# Side-chain changes in a nanobody designed against a Phenylobacterium SRPBCC family protein

The target was an SRPBCC family protein from Phenylobacterium, or possibly one domain of it: MFELSSVATVAAAPQAVWRVLMDFAGYRAWTEAVVVDGEPTLGGSLNYRITGRFKSGTRRAIRFEGTIKLWTANREMVWTSGIPGILGLRFGFELHPSGAATEFRHYLQVSGVAAPLARRRLDRLYGPILAAVTKDLAGHLSKTRLATLRVAPDIRRRRPKPKRGGPHG

The starting nanobody, numbered sequentially along its chain, was: QVQLVESGGGLVQAGGSLRLSCAASGIIFSLVDMAWYRQDPGKQRALVARISSSGSTEYDDSVKGRFTISRDNAKNTVHLQMNSLKPEDTAVYYCNADNRKTFDIYWGQGTQVTVSS

Predicted structure:
């Protein structure tokens, strides 16, 4: 069994981080690393596609399909894929409050008799995705926080979708 | 074959106490994290309390100081002591087992807790 993971402190409360993570259609606004389709509910189906650049500008189209097995608002989501006993895949993220911020942990755990054979390929293909999503999420929510502070006396400012550090509409 | 069987639910007046129990069979109990979840009509299940295989605990903020989760590895049981119950604690409570080595996740059938004013 092995794990690939990425961890960051995200400058937002867990509820705000959760809203971004559960808006699967909205991922396109803040990351190019993945496309997520599915139902963000316990027992929901999930299709997770890798669409970003990984090295030297090469795009790769790899798909993981599974079912959400744990779903706790503002705290964690776990979904599973693969073949139990042979190559089991546990994807997840955890949100832990850290003052006004959130400690975000994003991971893939791999089990089964074939796990050692898949280690190097999964590390090469999926490790950068974990890092990219984590970095993109942290960057996205940091820009949102800064934009909110700049308009403190003007509550008319709308933010249906955060922007990268610019003035907002 | 894995089974999680909840018991101890029922009707209680506000301010009262209940003790929920969950008996697990067909699993290596020392390897699993155990939890209690609740489900309100029309909503998704929400974590109430979790106890890891090593005994570490985690609670939802709304129940801290009122509820206590514990496990008895000799009897393969997990318990939720629910004190100072309020009408908003009314829900179906589910036992959950999460095997962090096999990634198998199991649910019980639930037990109703009803707290009257």
């Amino acid at each position: 069994m092995f794990e690939l993971s990425s961890v960051a402190t995200v400058a937002a409360a867990p509820q705000a981080v959760w809203r971004v993570l559960m808006d699967f259609a909205g991922y396109r606004a803040w990351t190019e690393a993945v496309v997520v389709d599915g139902e963000p509910t316990l027992g929901g189906s999930l299709n997770y596609r890798i669409t970003g650049r990984f090295k030297s500008g090469t795009r790769r189209a790899i798909r993981f399909e599974g079912t959400i097995k744990l779903w706790t608002a503002n705290r964690e989501m776990v979904w599973t894929s693969g073949i139990p006993g042979i190559l089991g895949l546990r994807f997840g993220f955890e949100l832990h409050p850290s003052g006004a911020a959130t400690e975000f942990r994003h991971y893939l755990q791999v089990s089964g008799v074939a796990a050692p054979l898949a280690r190097r390929r999964l590390d090469r293909l999926y490790g950068p995705i974990l890092a990219a999503v984590t970095k993109d999420l942290a960057g996205h929510l940091s820009k949102t926080r800064l934009a909110t502070l700049r308009v403190a006396p003007d509550i008319r400012r709308r933010r249906p979708k955060p922007k990268r550090g610019g003035p907002h509409g | 074959q894995v089974q999680l069987v909840e018991s101890g639910g029922g009707l209680v007046q506000a301010g009262g106490s209940l003790r929920l129990s969950c008996a697990a069979s067909g699993i290596i109990f020392s390897l699993v994290d155990m939890a209690w979840y609740r489900q309100d009509p029309g909503k998704q299940r929400a974590l109430v309390a979790r106890i890891s295989s090593s005994g570490s605990t985690e609670y939802d903020d709304s129940v801290k100081g009122r509820f206590t989760i514990s496990r008895d590895n000799a009897k393969n049981t997990v318990h939720l002591q629910m004190n100072s119950l309020k009408p908003e604690d009314t829900a179906v409570y589910y036992c959950n087992a999460d095997n962090r080595k096999t990634f198998d996740i199991y649910w019980g059938q639930g037990t109703q807790v009803t707290v009257s004013s």

All structures and binding effects described here were predicted by computation, and none was measured in a laboratory.

## CDR3 and the neighbouring CDR2 charge

The first mutant combined R100->K and F103->V in CDR3, and the modelled interface improved. R100 had rested against the like-charged target R90, whereas K100, though still near it, formed a salt bridge with target E76. The smaller V103 kept the phenylalanine's contacts with target G88, L89 and R90, but exchanged M1, Q109, V110 and S111 for T80 and P84. Framework Y37 also gained a hydrogen bond to target T72. The two changes could not be credited separately, and both were carried forward in the template, the best design so far.

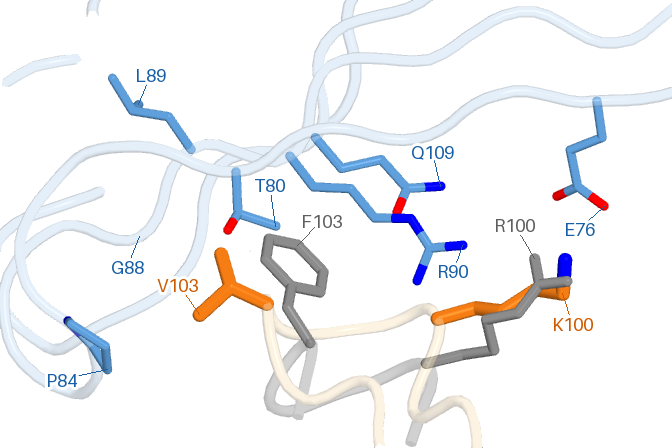
R100->K and F103->V near target E76, T80, P84 and R90, with old side chains in gray, new ones in orange and target residues in blue. Each close-up shows one of several predicted models, with close polar atoms joined by dashes; the description keeps to bonds found in a majority of the models.

The CDR2 change R50->S was predicted to weaken binding greatly. R50 had formed a salt bridge with target E76, while the short, neutral serine made no lasting contact. That bridge apparently outweighed any repulsion from nearby target R75, and the template kept its arginine.

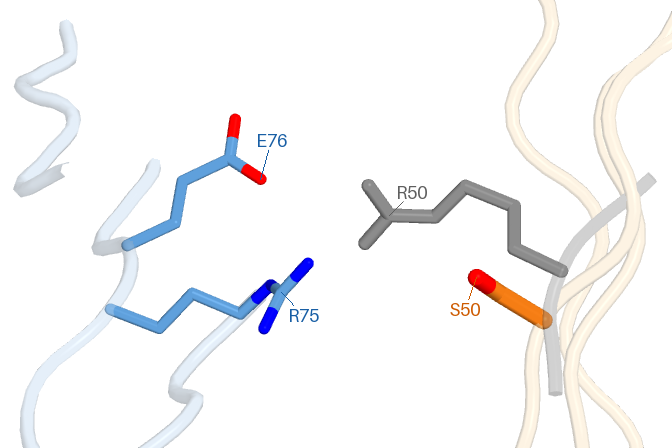
R50->S beside target R75 and E76.

With T102->Q in CDR3, the modelled interface deteriorated sharply. T102 had only grazed target R90 and S111. The longer glutamine reached target M1 instead, and neighbouring V103 lost its contact with target P84. A compact threonine may have helped seat the loop, although these small shifts did not fully explain so large an effect.

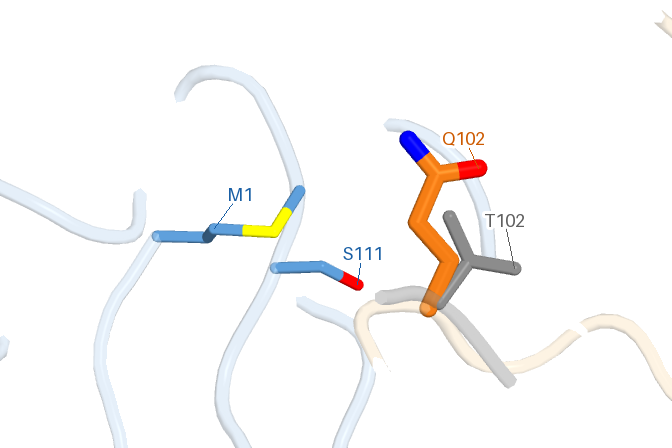
T102->Q with target M1 and S111.

## The acidic residues of CDR2 and CDR3

Pairing E58->Q in CDR2 with K101->V in CDR3 was expected to hurt considerably. In the template, E58 formed a salt bridge with target R75, and K101 lay against target M1. The mutant could not be placed reliably on the target, so its contacts were unknown. Either the lost negative charge or the shorter side chain at 101 could have been responsible.

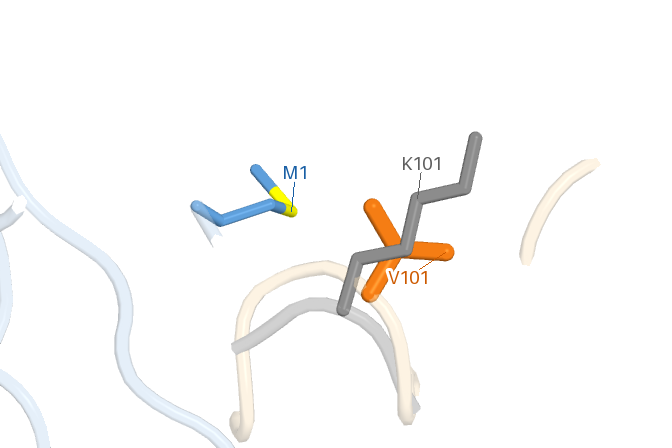
K101->V next to target M1.

A mutant carrying E58->F and D98->E was predicted to bind far worse, and its position on the target was uncertain. Phenylalanine could not replace the salt bridge from E58 to target R75. Glutamate preserved the charge with which D98, in CDR3, had paired with target R90, but its extra methylene may have misplaced the carboxylate. Neither change was kept.

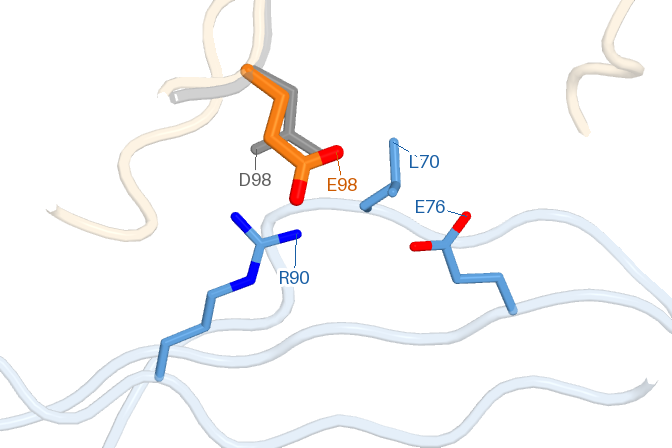
D98->E, laid onto the earlier design's pose, with target L70, E76 and R90.

## The hydrophobic contacts of CDR3

Together, the CDR3 changes N96->I and T102->L were predicted to be strongly deleterious. I96 merely brushed target L70, as asparagine had, and L102 made only glancing contact with target P84 and S111. Meanwhile, binder V103 lost target P84, and binder Y37 shifted its packing from target T72 to L70. The added hydrophobic surface thus seemed to find little to bury itself against.

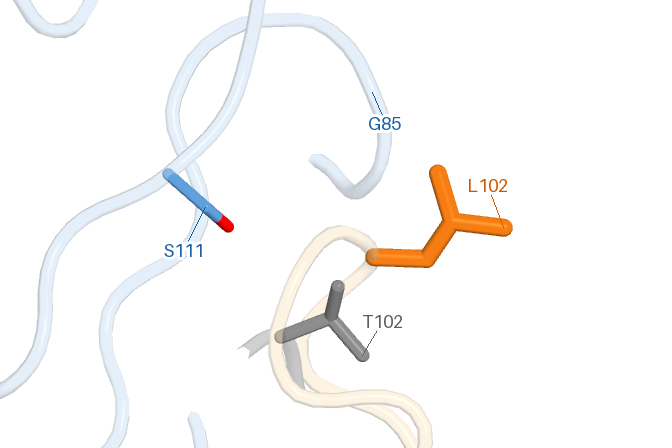
T102->L near target G85 and S111.

V103->H was expected to hurt binding severely. Valine had fitted against target T80, P84, G88, L89 and the side of R90, whereas the histidine mutant had no dependable binding arrangement. A larger, polar ring was probably a poor match for this largely nonpolar patch, and V103 remained.

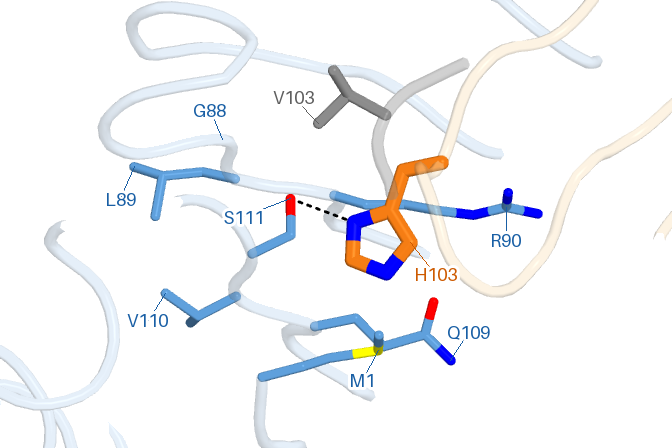
V103->H with target G88, L89, R90, Q109 and S111.

When E58->W, T102->Y and I105->M were introduced together, the modelled interface deteriorated greatly. The changes removed the binder's charge partner for target R75, put a large ring at 102, and replaced the branched CDR3 isoleucine that had rested on target K69 and V78 with a flexible chain. No trustworthy complex emerged, and the loss could not be assigned to any one change.

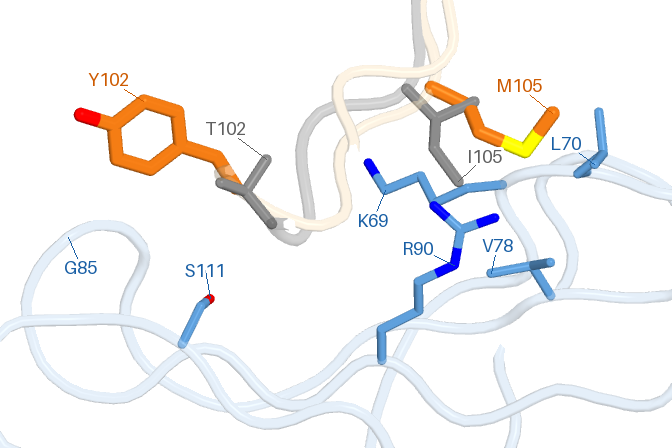
I105->M and T102->Y, laid onto the earlier design's pose, with target K69, V78, R90 and S111.

## Position 100 and the periphery of the interface

The combination of S52->T, S53->T and K100->R was predicted to strengthen binding. The two CDR2 positions made no consistent target contact as either serine or threonine. The restored R100 kept the lysine's salt bridge to target E76, added another to target E94, and hydrogen-bonded through its backbone to target Q109. Binder T102 also settled against target S111.

Arginine's broad guanidinium group suited a site between two carboxylates. The starting R100 had formed neither bridge, which suggested that its role depended on its surroundings, including residue 103. It was a plausible source of the gain, but was not isolated from the threonines, and all three changes entered the template.

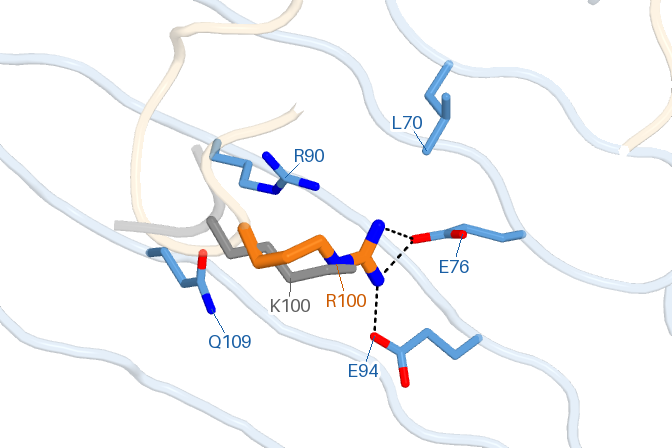
K100->R among target E76, R90, E94 and Q109.

In CDR1, V32->F was predicted to be beneficial. Neither side chain made sustained contact with the target, and the only difference in contacts was the loss of the backbone hydrogen bond from binder R100 to target Q109. The contacts therefore did not explain the gain. This mutant became the template.

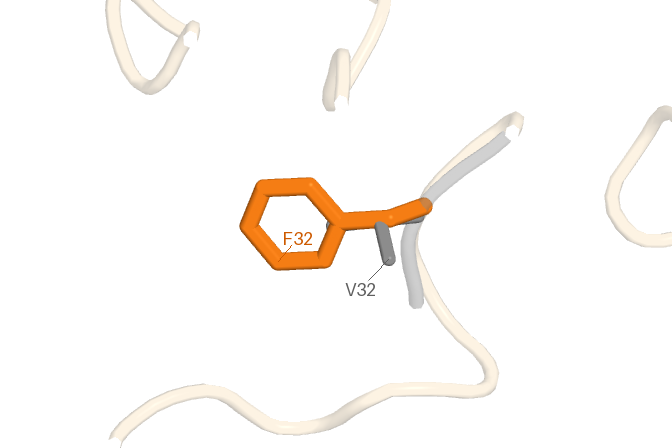
V32->F, with no target residue close enough to be drawn.

## The CDR3 segment along target R90

The triple change D98->R, N99->E and R100->Q was predicted to weaken binding drastically. In the template, D98 paired with target R90, the N99 backbone hydrogen-bonded to that same residue, and R100 bridged target E76 and E94. The mutant's placement was unresolved. It had a positive charge where the partner of target R90 had been and none for the two glutamates at 100, so an electrostatic mismatch was a likely cause.

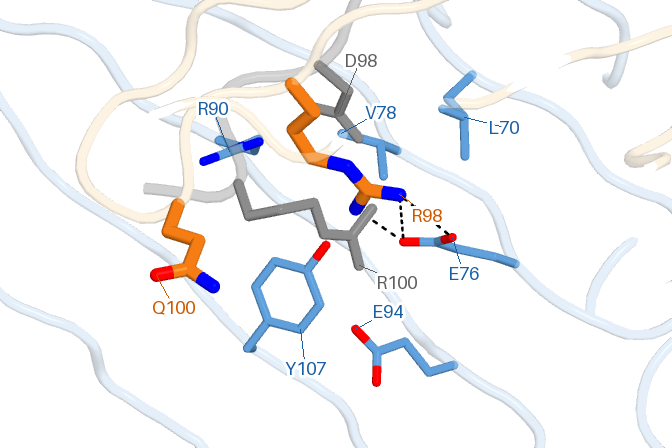
D98->R and R100->Q with target E76, R90 and E94.

Reverting residue 103 with V103->F was expected to hurt substantially. The ring regained target Q109, V110 and S111 but gave up T80 and P84. In the framework, Y37 lost its hydrogen bond and packing with target T72, and Q44 lost its hydrogen bond to the backbone of target P40. The bulkier residue appeared to shift the whole nanobody at the expense of distant contacts. This single change also supported the idea that valine had contributed to the first mutant's improvement.

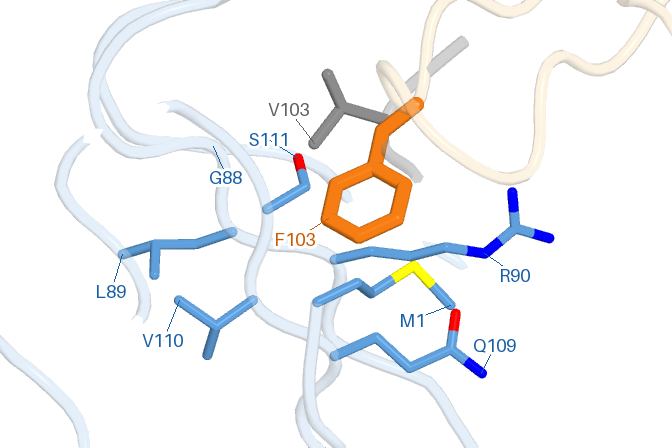
V103->F with target G88, L89, R90, Q109, V110 and S111.

The D98->N mutant was predicted to bind worse than the template. Asparagine, similar in size but neutral, reduced the salt bridge with target R90 to a hydrogen bond. Binder R100 recovered its backbone hydrogen bond to target Q109, but this did not compensate, implying that the charge at 98 mattered in itself.

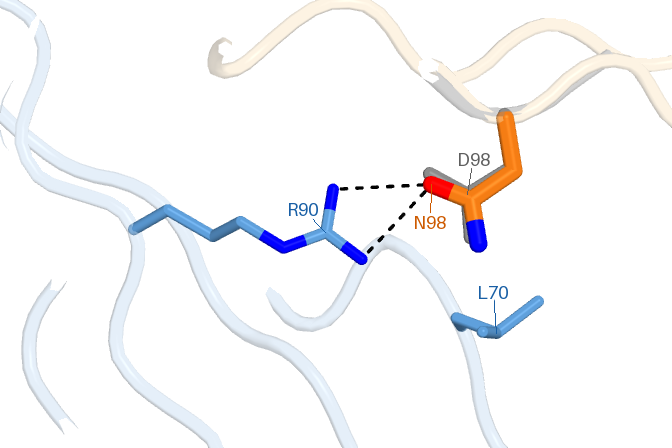
D98->N beside target L70 and R90.

Combining D98->S, K101->T and T102->V was predicted to be highly deleterious. The original residues had supplied, respectively, the salt bridge to target R90, contact with target M1, and contact with target S111 alongside a backbone hydrogen bond to R90. The mutant could not be located with confidence. Losing the aspartate's charge probably contributed, though the other changes may have done so too.

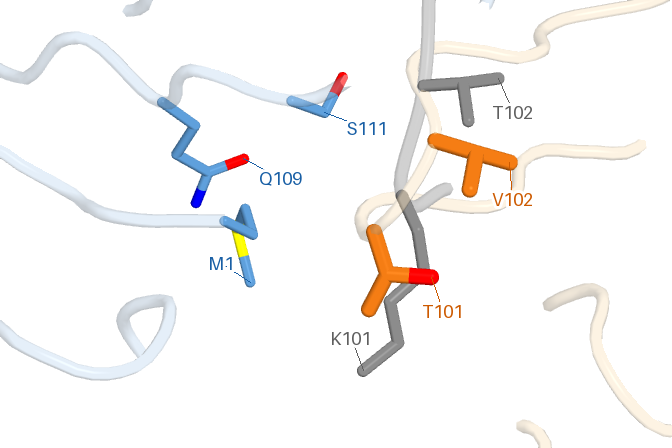
K101->T and T102->V near target M1, Q109 and S111.

With D98->E and K101->R, the modelled interface deteriorated markedly. Both changes conserved charge while enlarging the side chains that had met target R90 and M1, and no reliable binding geometry was found. Both mutants containing E98 had now fared badly, consistent with a need for aspartate's shorter reach, although each carried another change.

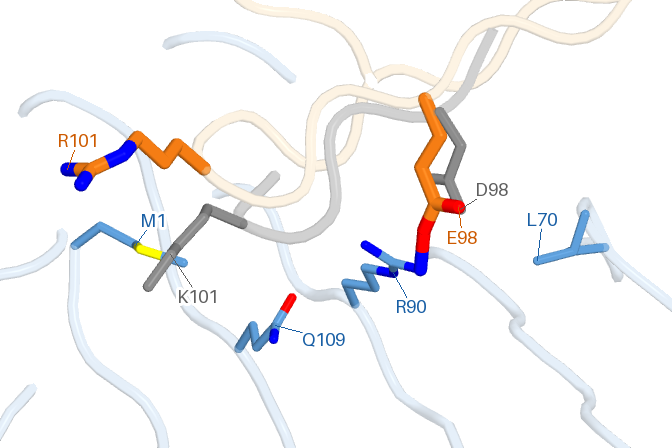
D98->E and K101->R with target M1, L70, R90 and Q109.

On its own, D98->L was predicted to weaken binding heavily, and it left the nanobody's orientation in doubt. Leucine could offer target R90 neither a charge nor a side-chain hydrogen bond. This plausibly explained why it cost more than asparagine, and the template retained D98.

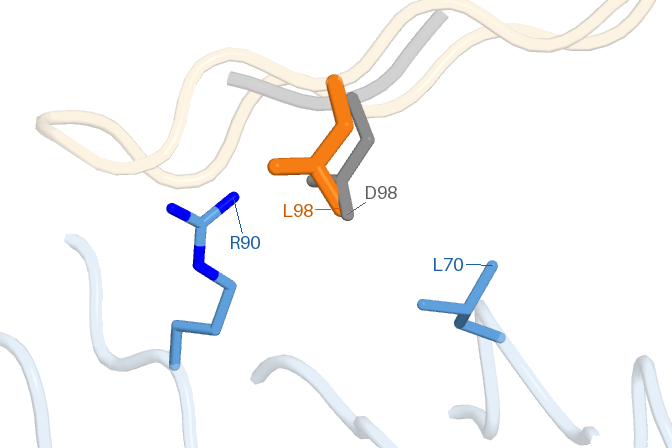
D98->L beside target L70 and R90.

## The base of CDR3

I105->L was expected to hurt binding. Leucine kept the isoleucine's contacts with target K69 and V78 and added L70, so lost contacts did not account for the result. Isoleucine's β-branched shape may have better supported the local backbone, and it was retained.

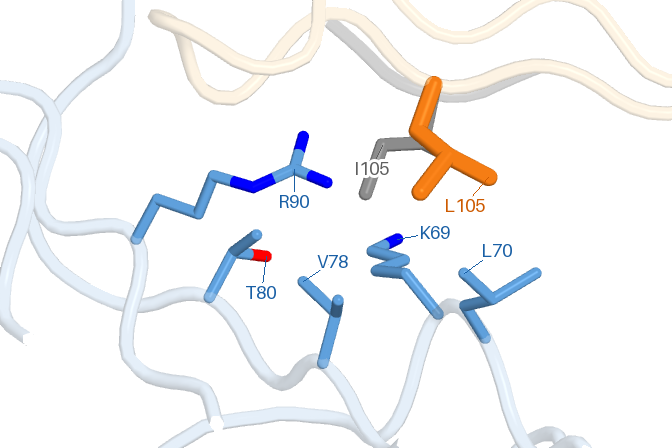
I105->L with target K69, L70 and V78.

## Requirements of the target surface

The best design overall was the template established by V32->F: QVQLVESGGGLVQAGGSLRLSCAASGIIFSLFDMAWYRQDPGKQRALVARITTSGSTEYDDSVKGRFTISRDNAKNTVHLQMNSLKPEDTAVYYCNADNRKTVDIYWGQGTQVTVSS

It differed from the start by V32->F, S52->T, S53->T and F103->V. It was predicted to bind far better, and its interface was modelled with confidence.

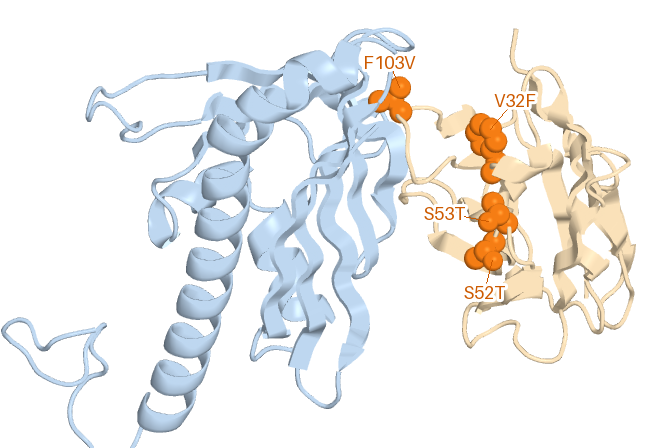
The whole final complex, with the target in pale blue, the binder in pale orange and side chains that differ from the start as orange spheres.

The predictions favored complementary charges across the target's strands. Single changes supported aspartate at binder position 98, facing target R90, and arginine at 50, facing target E76. Binder R100, between target E76 and E94, and binder E58, opposite target R75, completed this network, although they were only changed in combinations.

Around these charges, the predictions favored compact, β-branched side chains: valine at 103 against target T80, P84 and G88 to R90, threonine at 102 beside target S111, and isoleucine at 105 on target K69 and V78. Framework residues Y37, Q44, R45 and W107, which were never varied, held the target's P40 to L42 loop and K69 to T72 strand. Binder F32, T52 and T53 accompanied predicted gains without steady contact. The changes to avoid, by these predictions, were neutralizing 50 or 98, placing a ring at 103, lengthening 102, and exchanging isoleucine for leucine at 105.